# Mutating a minibinder against a bacterial aminotransferase-fold enzyme

The surface this binder set out to cover was a largely hydrophobic stretch of helix, where small alanines alternated with protruding leucine, isoleucine and valine side chains. It belonged to a bacterial pyridoxal phosphate-dependent enzyme of the aminotransferase class I/II fold.

Target sequence: ATLAAALRAIEVLKEEPQRAQNLQHNVEFFLNALHAEGVEAYSPTAIIPIIIGDEQSALQVADELLANGVLAPAIRYPTVAKGTARLRVALMATHTEAELSQTAKLIGAAIRKYKK

Starting minibinder, 79 residues: SMTLWERAKELSRRTASLQRTKRASYSPANKAKLDEARSLIKALMGLMAKDPNLAENYPALVTEALDGIESAVRELEAS

Here is the predicted structure of the unmutated complex.
Amino acid sequence: ATLAAALRAIEVLKEEPQRAQNLQHNVEFFLNALHAEGVEAYSPTAIIPIIIGDEQSALQVADELLANGVLAPAIRYPTVAKGTARLRVALMATHTEAELSQTAKLIGAAIRKYKK
Amino acid sequence: SMTLWERAKELSRRTASLQRTKRASYSPANKAKLDEARSLIKALMGLMAKDPNLAENYPALVTEALDGIESAVRELEAS
């Protein structure tokens, strides 16, 4: 154990509360951005489920998002009940508002494109 | 057993004692080590006071910080 190790630990400790605050802000911002795109979603955590319903539609949306650099895998039967397939969006404290806005727009567009 | 906050208070007291009783006789390197240890324990205690759940939520990081400060304090006490 060294003073250099102590300094590093203290620097991380300063960042963890700020990271939690930034993450909570990002969750609130992203949900609002999704709602502005006509996408219903809610989560008390940084894992945002977006219900699509149809399994093929969810897969098509997830594939299009990945092609645009957005990782939001489709979660479907048997992990969730049939007819309730969804995207799973995991937010990070380091996401910017610009990135979240663009992601919400891409999600809205993809859902409109493939929704049955 | 001693809580992480009680451990921090003890280290703060020990650095204050070294400041009063030994700093004037220390080499420049040991003066700098003491000054850094005092700065770090103050910063850690400030964070813990600001967030009363810090030690509960991040016990490994708080312990790592305390261990590094204590190691320096023990070296200074032995000098």

The structures and outcomes here were computed rather than measured, so read every effect on binding as a prediction. Each mutant was compared with the parent sequence, meaning the best design up to that point.

## Phenylalanine in place of Ala37

Ala37, in the binder's second helix, only grazed target Leu3. Honestly, the phenylalanine mutant looked like a step backward in the prediction. It could not be placed confidently on the target, perhaps because the ring needed more room than a methyl group had left.

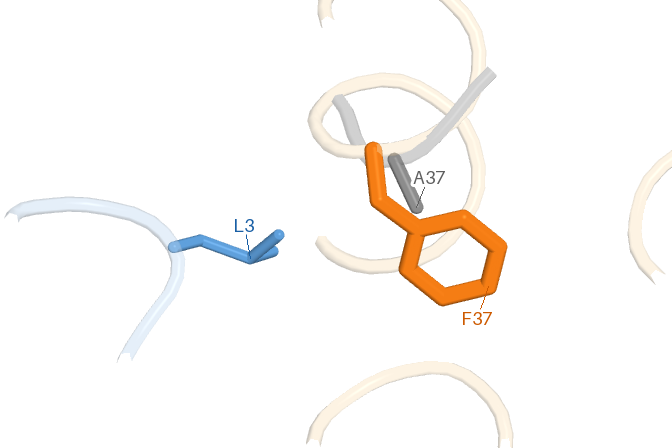
Phenylalanine in place of binder Ala37 near target Leu3, with the old side chain gray, the new one orange and the target blue. Dashes in these pictures mark polar contacts in a single prediction; only those that persist from model to model count as bonds in the text.

## Methionine in place of Glu64

Glu64, in the binder's third helix, rested against target Ala9. The model suggested that methionine left affinity where it was, and the parent sequence stayed. Methionine leaned on the same alanine, so trading charge for a greasy chain apparently added little.

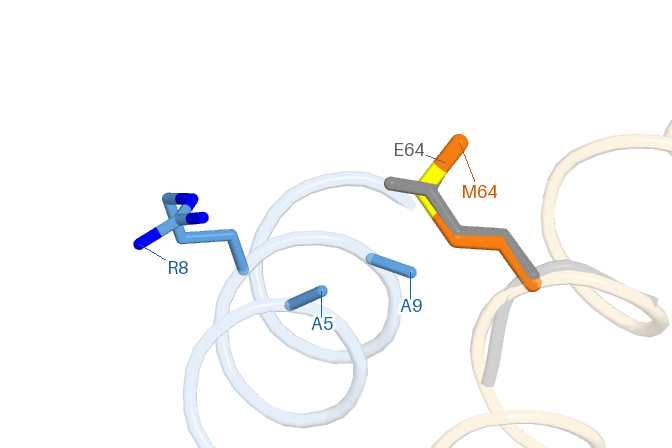
Methionine in place of binder Glu64, with target Ala5, Arg8 and Ala9.

## Aspartate in place of Ser39

Ser39, in the binder's second helix, had no consistent contact with the target. The change to aspartate did not alter predicted affinity and was not kept. Aspartate found no partner either, which probably explained why the charge was tolerated.

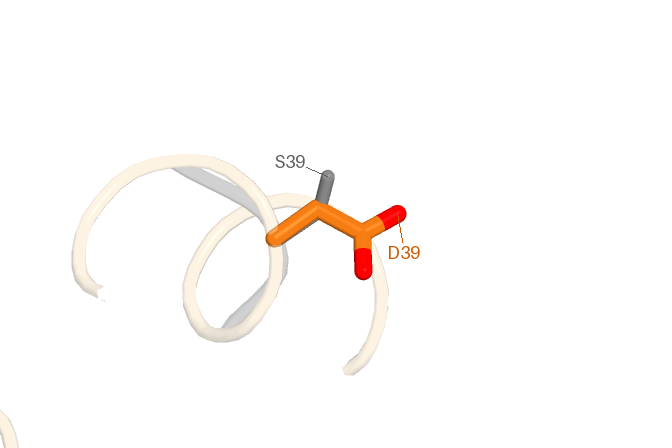
Aspartate in place of binder Ser39, with no target residue close enough to draw.

## Glycine in place of Leu47

Leu47, in the binder's second helix, lay against target Leu13 and Lys14. The glycine mutant looked like a setback for predicted binding, and its position on the target was uncertain. Glycine removes the side chain and tends to loosen helices, and either effect could have mattered.

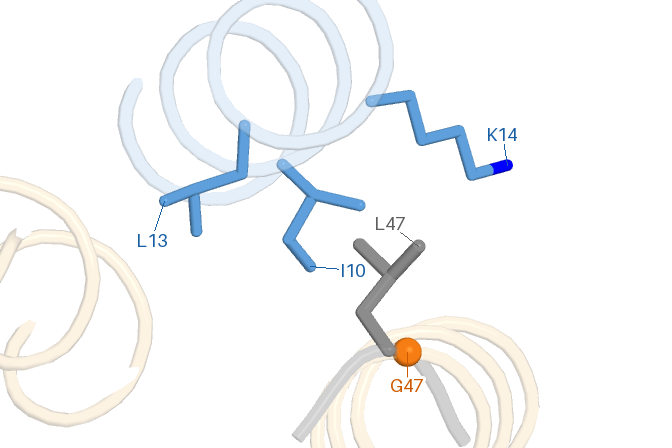
Glycine in place of binder Leu47, with target Ile10, Leu13 and Lys14.

## Aspartate in place of Leu54

Leu54 reached target Leu13 from the loop between the binder's second and third helices. The model suggested that aspartate left affinity lower than before. No reliable bound arrangement emerged, plausibly because a carboxylate pays to shed water and gets little back from a leucine.

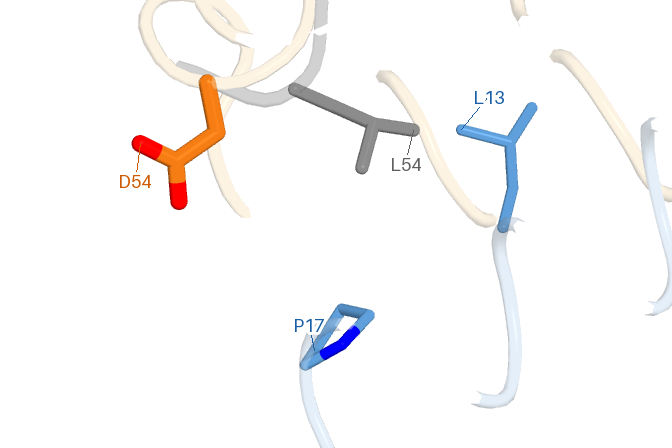
Aspartate in place of binder Leu54, with target Leu13 and Pro17.

## Proline in place of Val62

Val62, in the binder's third helix, also touched target Leu13. The change to proline decreased predicted affinity, and the complex was poorly defined. Proline lacks a backbone amide hydrogen and may have distorted this part of the helix.

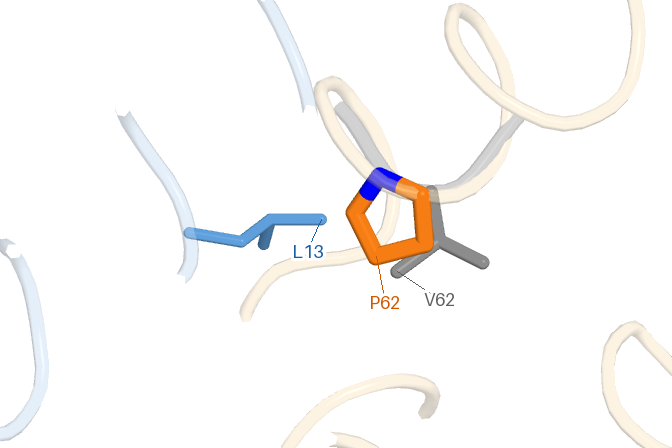
Proline in place of binder Val62, with target Leu13.

## Serine in place of Ala43

Ala43, in the binder's second helix, brushed target Ile10. Honestly, the serine mutant looked like a wash in the model, so the parent sequence stood. Serine skimmed target Ile10 and Lys14, suggesting a peripheral spot where either small residue fitted.

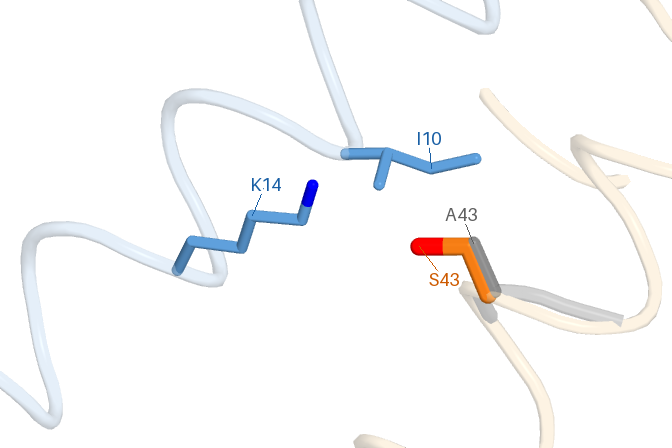
Serine in place of binder Ala43, with target Ile10 and Lys14.

## Glutamate in place of Leu54

This mutation put a longer acid where binder Leu54 met target Leu13. The model suggested that glutamate lowered affinity, and it offered no trustworthy placement. Both acids had now fared poorly, pointing to a need for nonpolar packing here.

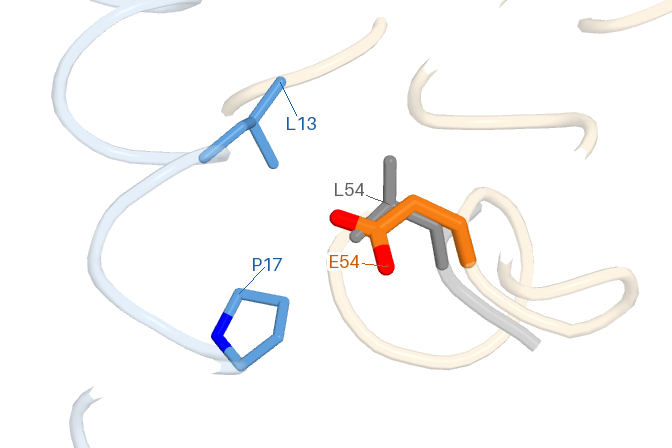
Glutamate in place of binder Leu54, with target Leu13 and Pro17.

## Glutamine in place of Glu64

Binder Glu64, resting on target Ala9, was exchanged for its neutral amide. The change increased predicted affinity, and this mutant became the parent sequence.

Gln64 kept the Ala9 contact, packed against target Ala5 and hydrogen-bonded to that residue's backbone. Methionine had also removed the charge without benefit, so the likely advantage was the amide, which can donate a hydrogen bond to a backbone carbonyl.

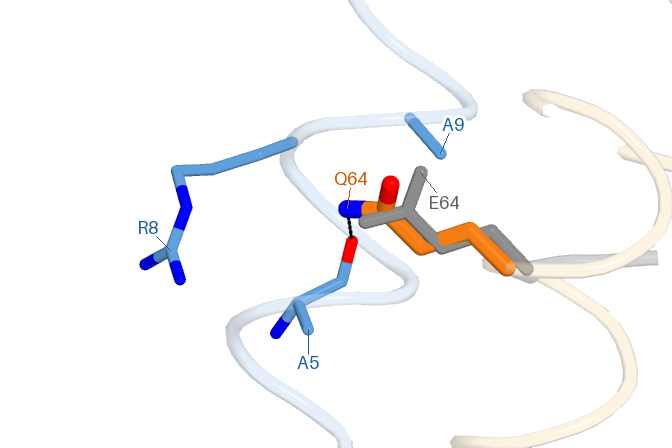
Glutamine in place of binder Glu64, with target Ala5, Arg8 and Ala9.

## Methionine in place of Val62

Binder Val62 still sat against target Leu13. The methionine mutant looked like a step backward for modeled binding. Despite its length, methionine only grazed Leu13. Together with the proline result, this suggested that valine's particular shape suited this arrangement.

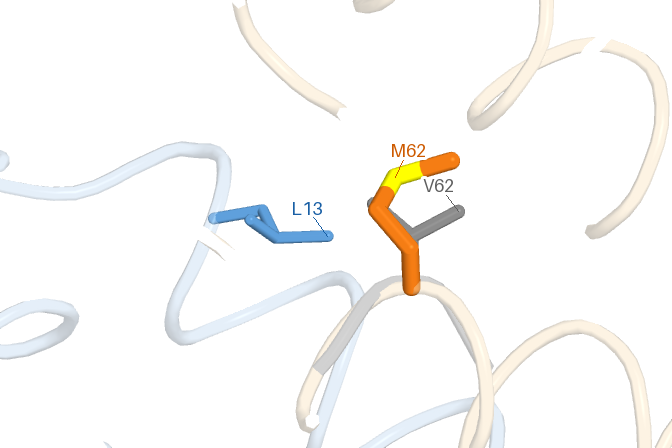
Methionine in place of binder Val62, with target Leu13.

## Glycine in place of Leu47, alongside Gln64

Binder Leu47, still touching target Leu13 and Lys14, was replaced in the updated parent sequence. The model again suggested that glycine left affinity lower. Gly47 made no lasting contact with the target, consistent with a cost from lost packing.

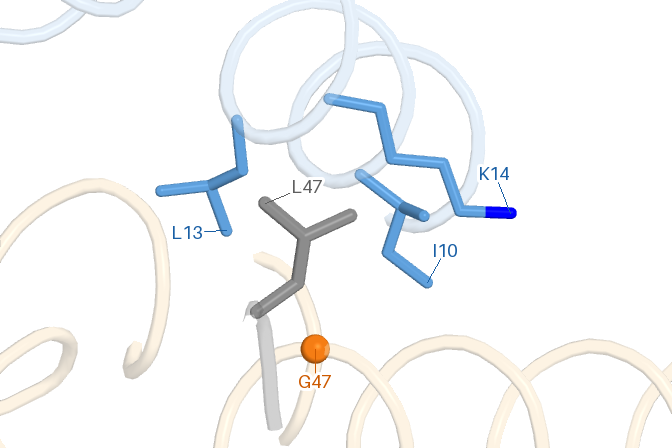
Glycine in place of binder Leu47, with target Ile10, Leu13 and Lys14.

## Isoleucine in place of Gly68

Gly68, in the binder's third helix, lightly touched target Ala1, Thr2, Leu3 and Ala6. The change to isoleucine sharply decreased predicted affinity and left no convincing complex. The helices probably approached too closely here to admit a bulky, branched side chain.

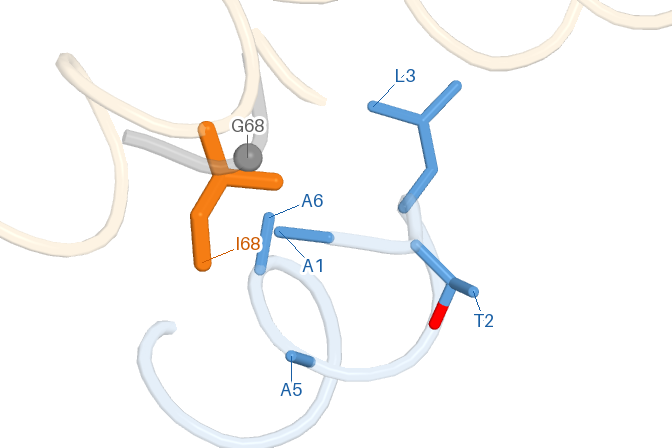
Isoleucine in place of binder Gly68, with target Ala1, Thr2, Leu3, Ala5 and Ala6.

## Asparagine in place of Tyr58

Tyr58, in the binder's loop, lay against target Leu13 and Glu16. Honestly, the asparagine mutant looked like a large improvement in predicted binding. It became the parent sequence, carrying Gln64 with it.

Asn58 still touched Leu13 and now hydrogen-bonded to target Gln21. Its binder neighbors joined in: the Asn57 backbone bonded to Gln21, Pro59 settled against target Gln24, and the Ala60 backbone bonded to Gln24. Meanwhile, binder Leu47 and Val62 lost their packing with Leu13. Removing the large ring seemed to let the binder reseat itself, trading some hydrophobic contact for a polar network.

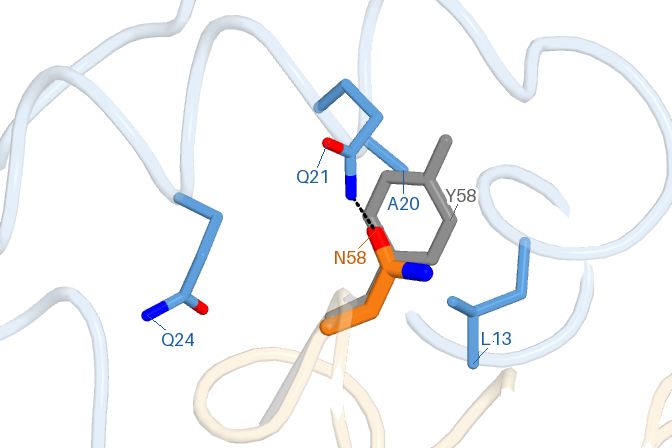
Asparagine in place of binder Tyr58, with target Leu13, Ala20, Gln21 and Gln24.

## Threonine in place of Pro59

Pro59, at the start of the binder's third helix, pressed against target Gln24. The model suggested that threonine left affinity far lower than before.

Thr59 scarcely reached Gln24. Binder Asn57 and Asn58 lost their hydrogen bonds to target Gln21, and binder Thr63 came away from target Pro44. Proline's rigid ring had probably held the junction of loop and helix in shape.

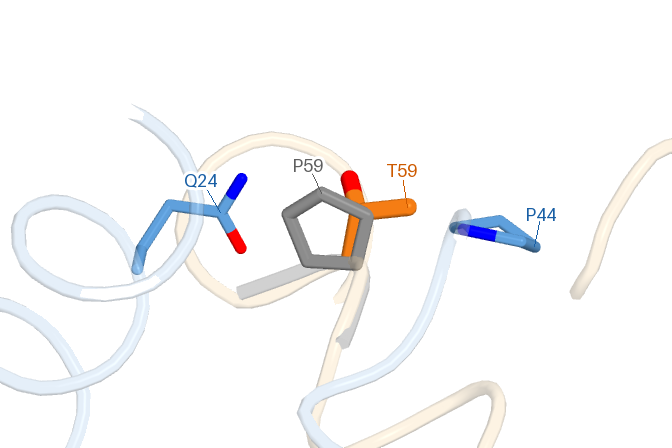
Threonine in place of binder Pro59, with target Gln24 and Pro44.

## Leucine in place of Asn57

Asn57, in the binder's loop, hydrogen-bonded to target Gln21 through its backbone. The change to leucine greatly decreased predicted affinity.

Leu57 packed against target Leu23 and Ala46, while binder Asn53 reached target Leu23 and Thr45 and bonded to the Ala46 backbone. However, binder Asn58, Pro59 and Ala60 lost their hold on the two target glutamines. Leucine may have drawn the loop toward another hydrophobic patch, where the new contacts did not repay the loss.

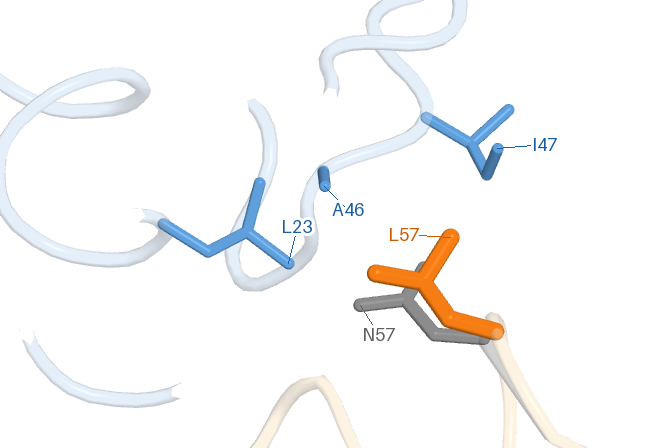
Leucine in place of binder Asn57, with target Leu23, Ala46 and Ile47.

## Glutamate in place of Asn53

In the parent sequence, loop residue Asn53 had no regular partner on the target. The glutamate mutant looked like a wash in the prediction and was not kept. Glu53 likewise made no persistent contact, presumably leaving its charge in water.

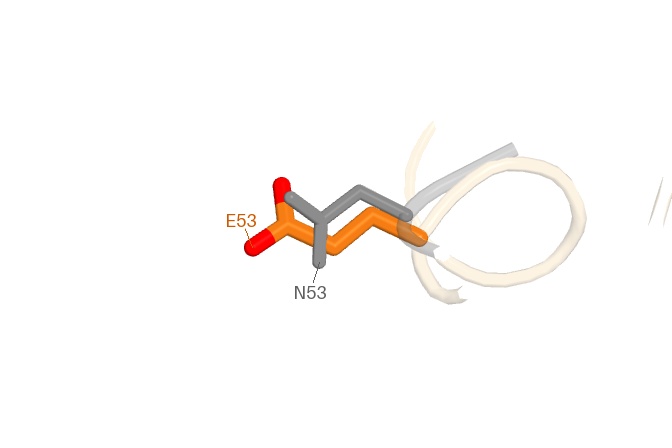
Glutamate in place of binder Asn53, with no target residue close enough to draw.

## The resulting design

The best design carried glutamine in place of Glu64 and asparagine in place of Tyr58. It was predicted to bind far better than the starting minibinder, with moderate confidence in the modeled interface.

Final sequence: SMTLWERAKELSRRTASLQRTKRASYSPANKAKLDEARSLIKALMGLMAKDPNLAENNPALVTQALDGIESAVRELEAS

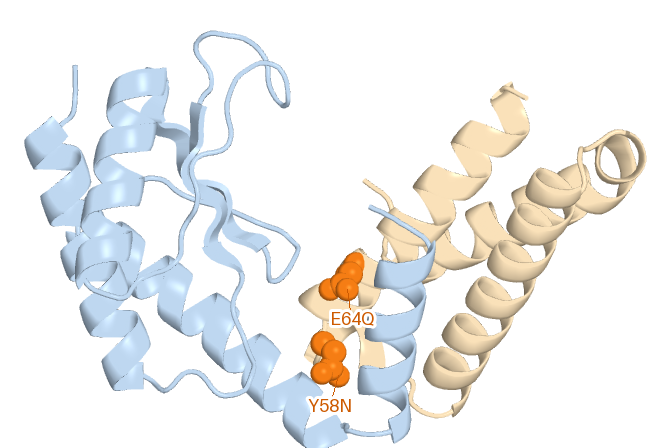
The final complex, with the target pale blue, the binder pale orange and the changed side chains, Asn58 and Gln64, as orange spheres.

## What this target wants from a binder

The predictions favored a hydrophobic core. Binder Leu40, Leu44, Ala65 and Ala72 together covered target Leu3, Leu7 and Ile10, while binder Leu54 and Leu61 met target Leu13, and binder Leu47 lay against target Lys14. Of these binder positions, only 47 and 54 were mutated, and both did best as leucine.

Around that core, the predictions favored neutral amides: binder Gln64 for the backbone of target Ala5, and binder Asn58 for target Gln21. Keeping binder Asn57 and Pro59 appeared to preserve the backbone shape that engaged target Gln21 and Gln24.

On the binder, they disfavored bulk at Ala37 and especially Gly68, acids at Leu54, glycine at Leu47, leucine at Asn57 and threonine at Pro59. Proline and methionine were also disfavored at Val62, at least while it touched target Leu13. Mutations at binder positions 39, 43 and 53, on or beyond the rim of the interface, made little predicted difference.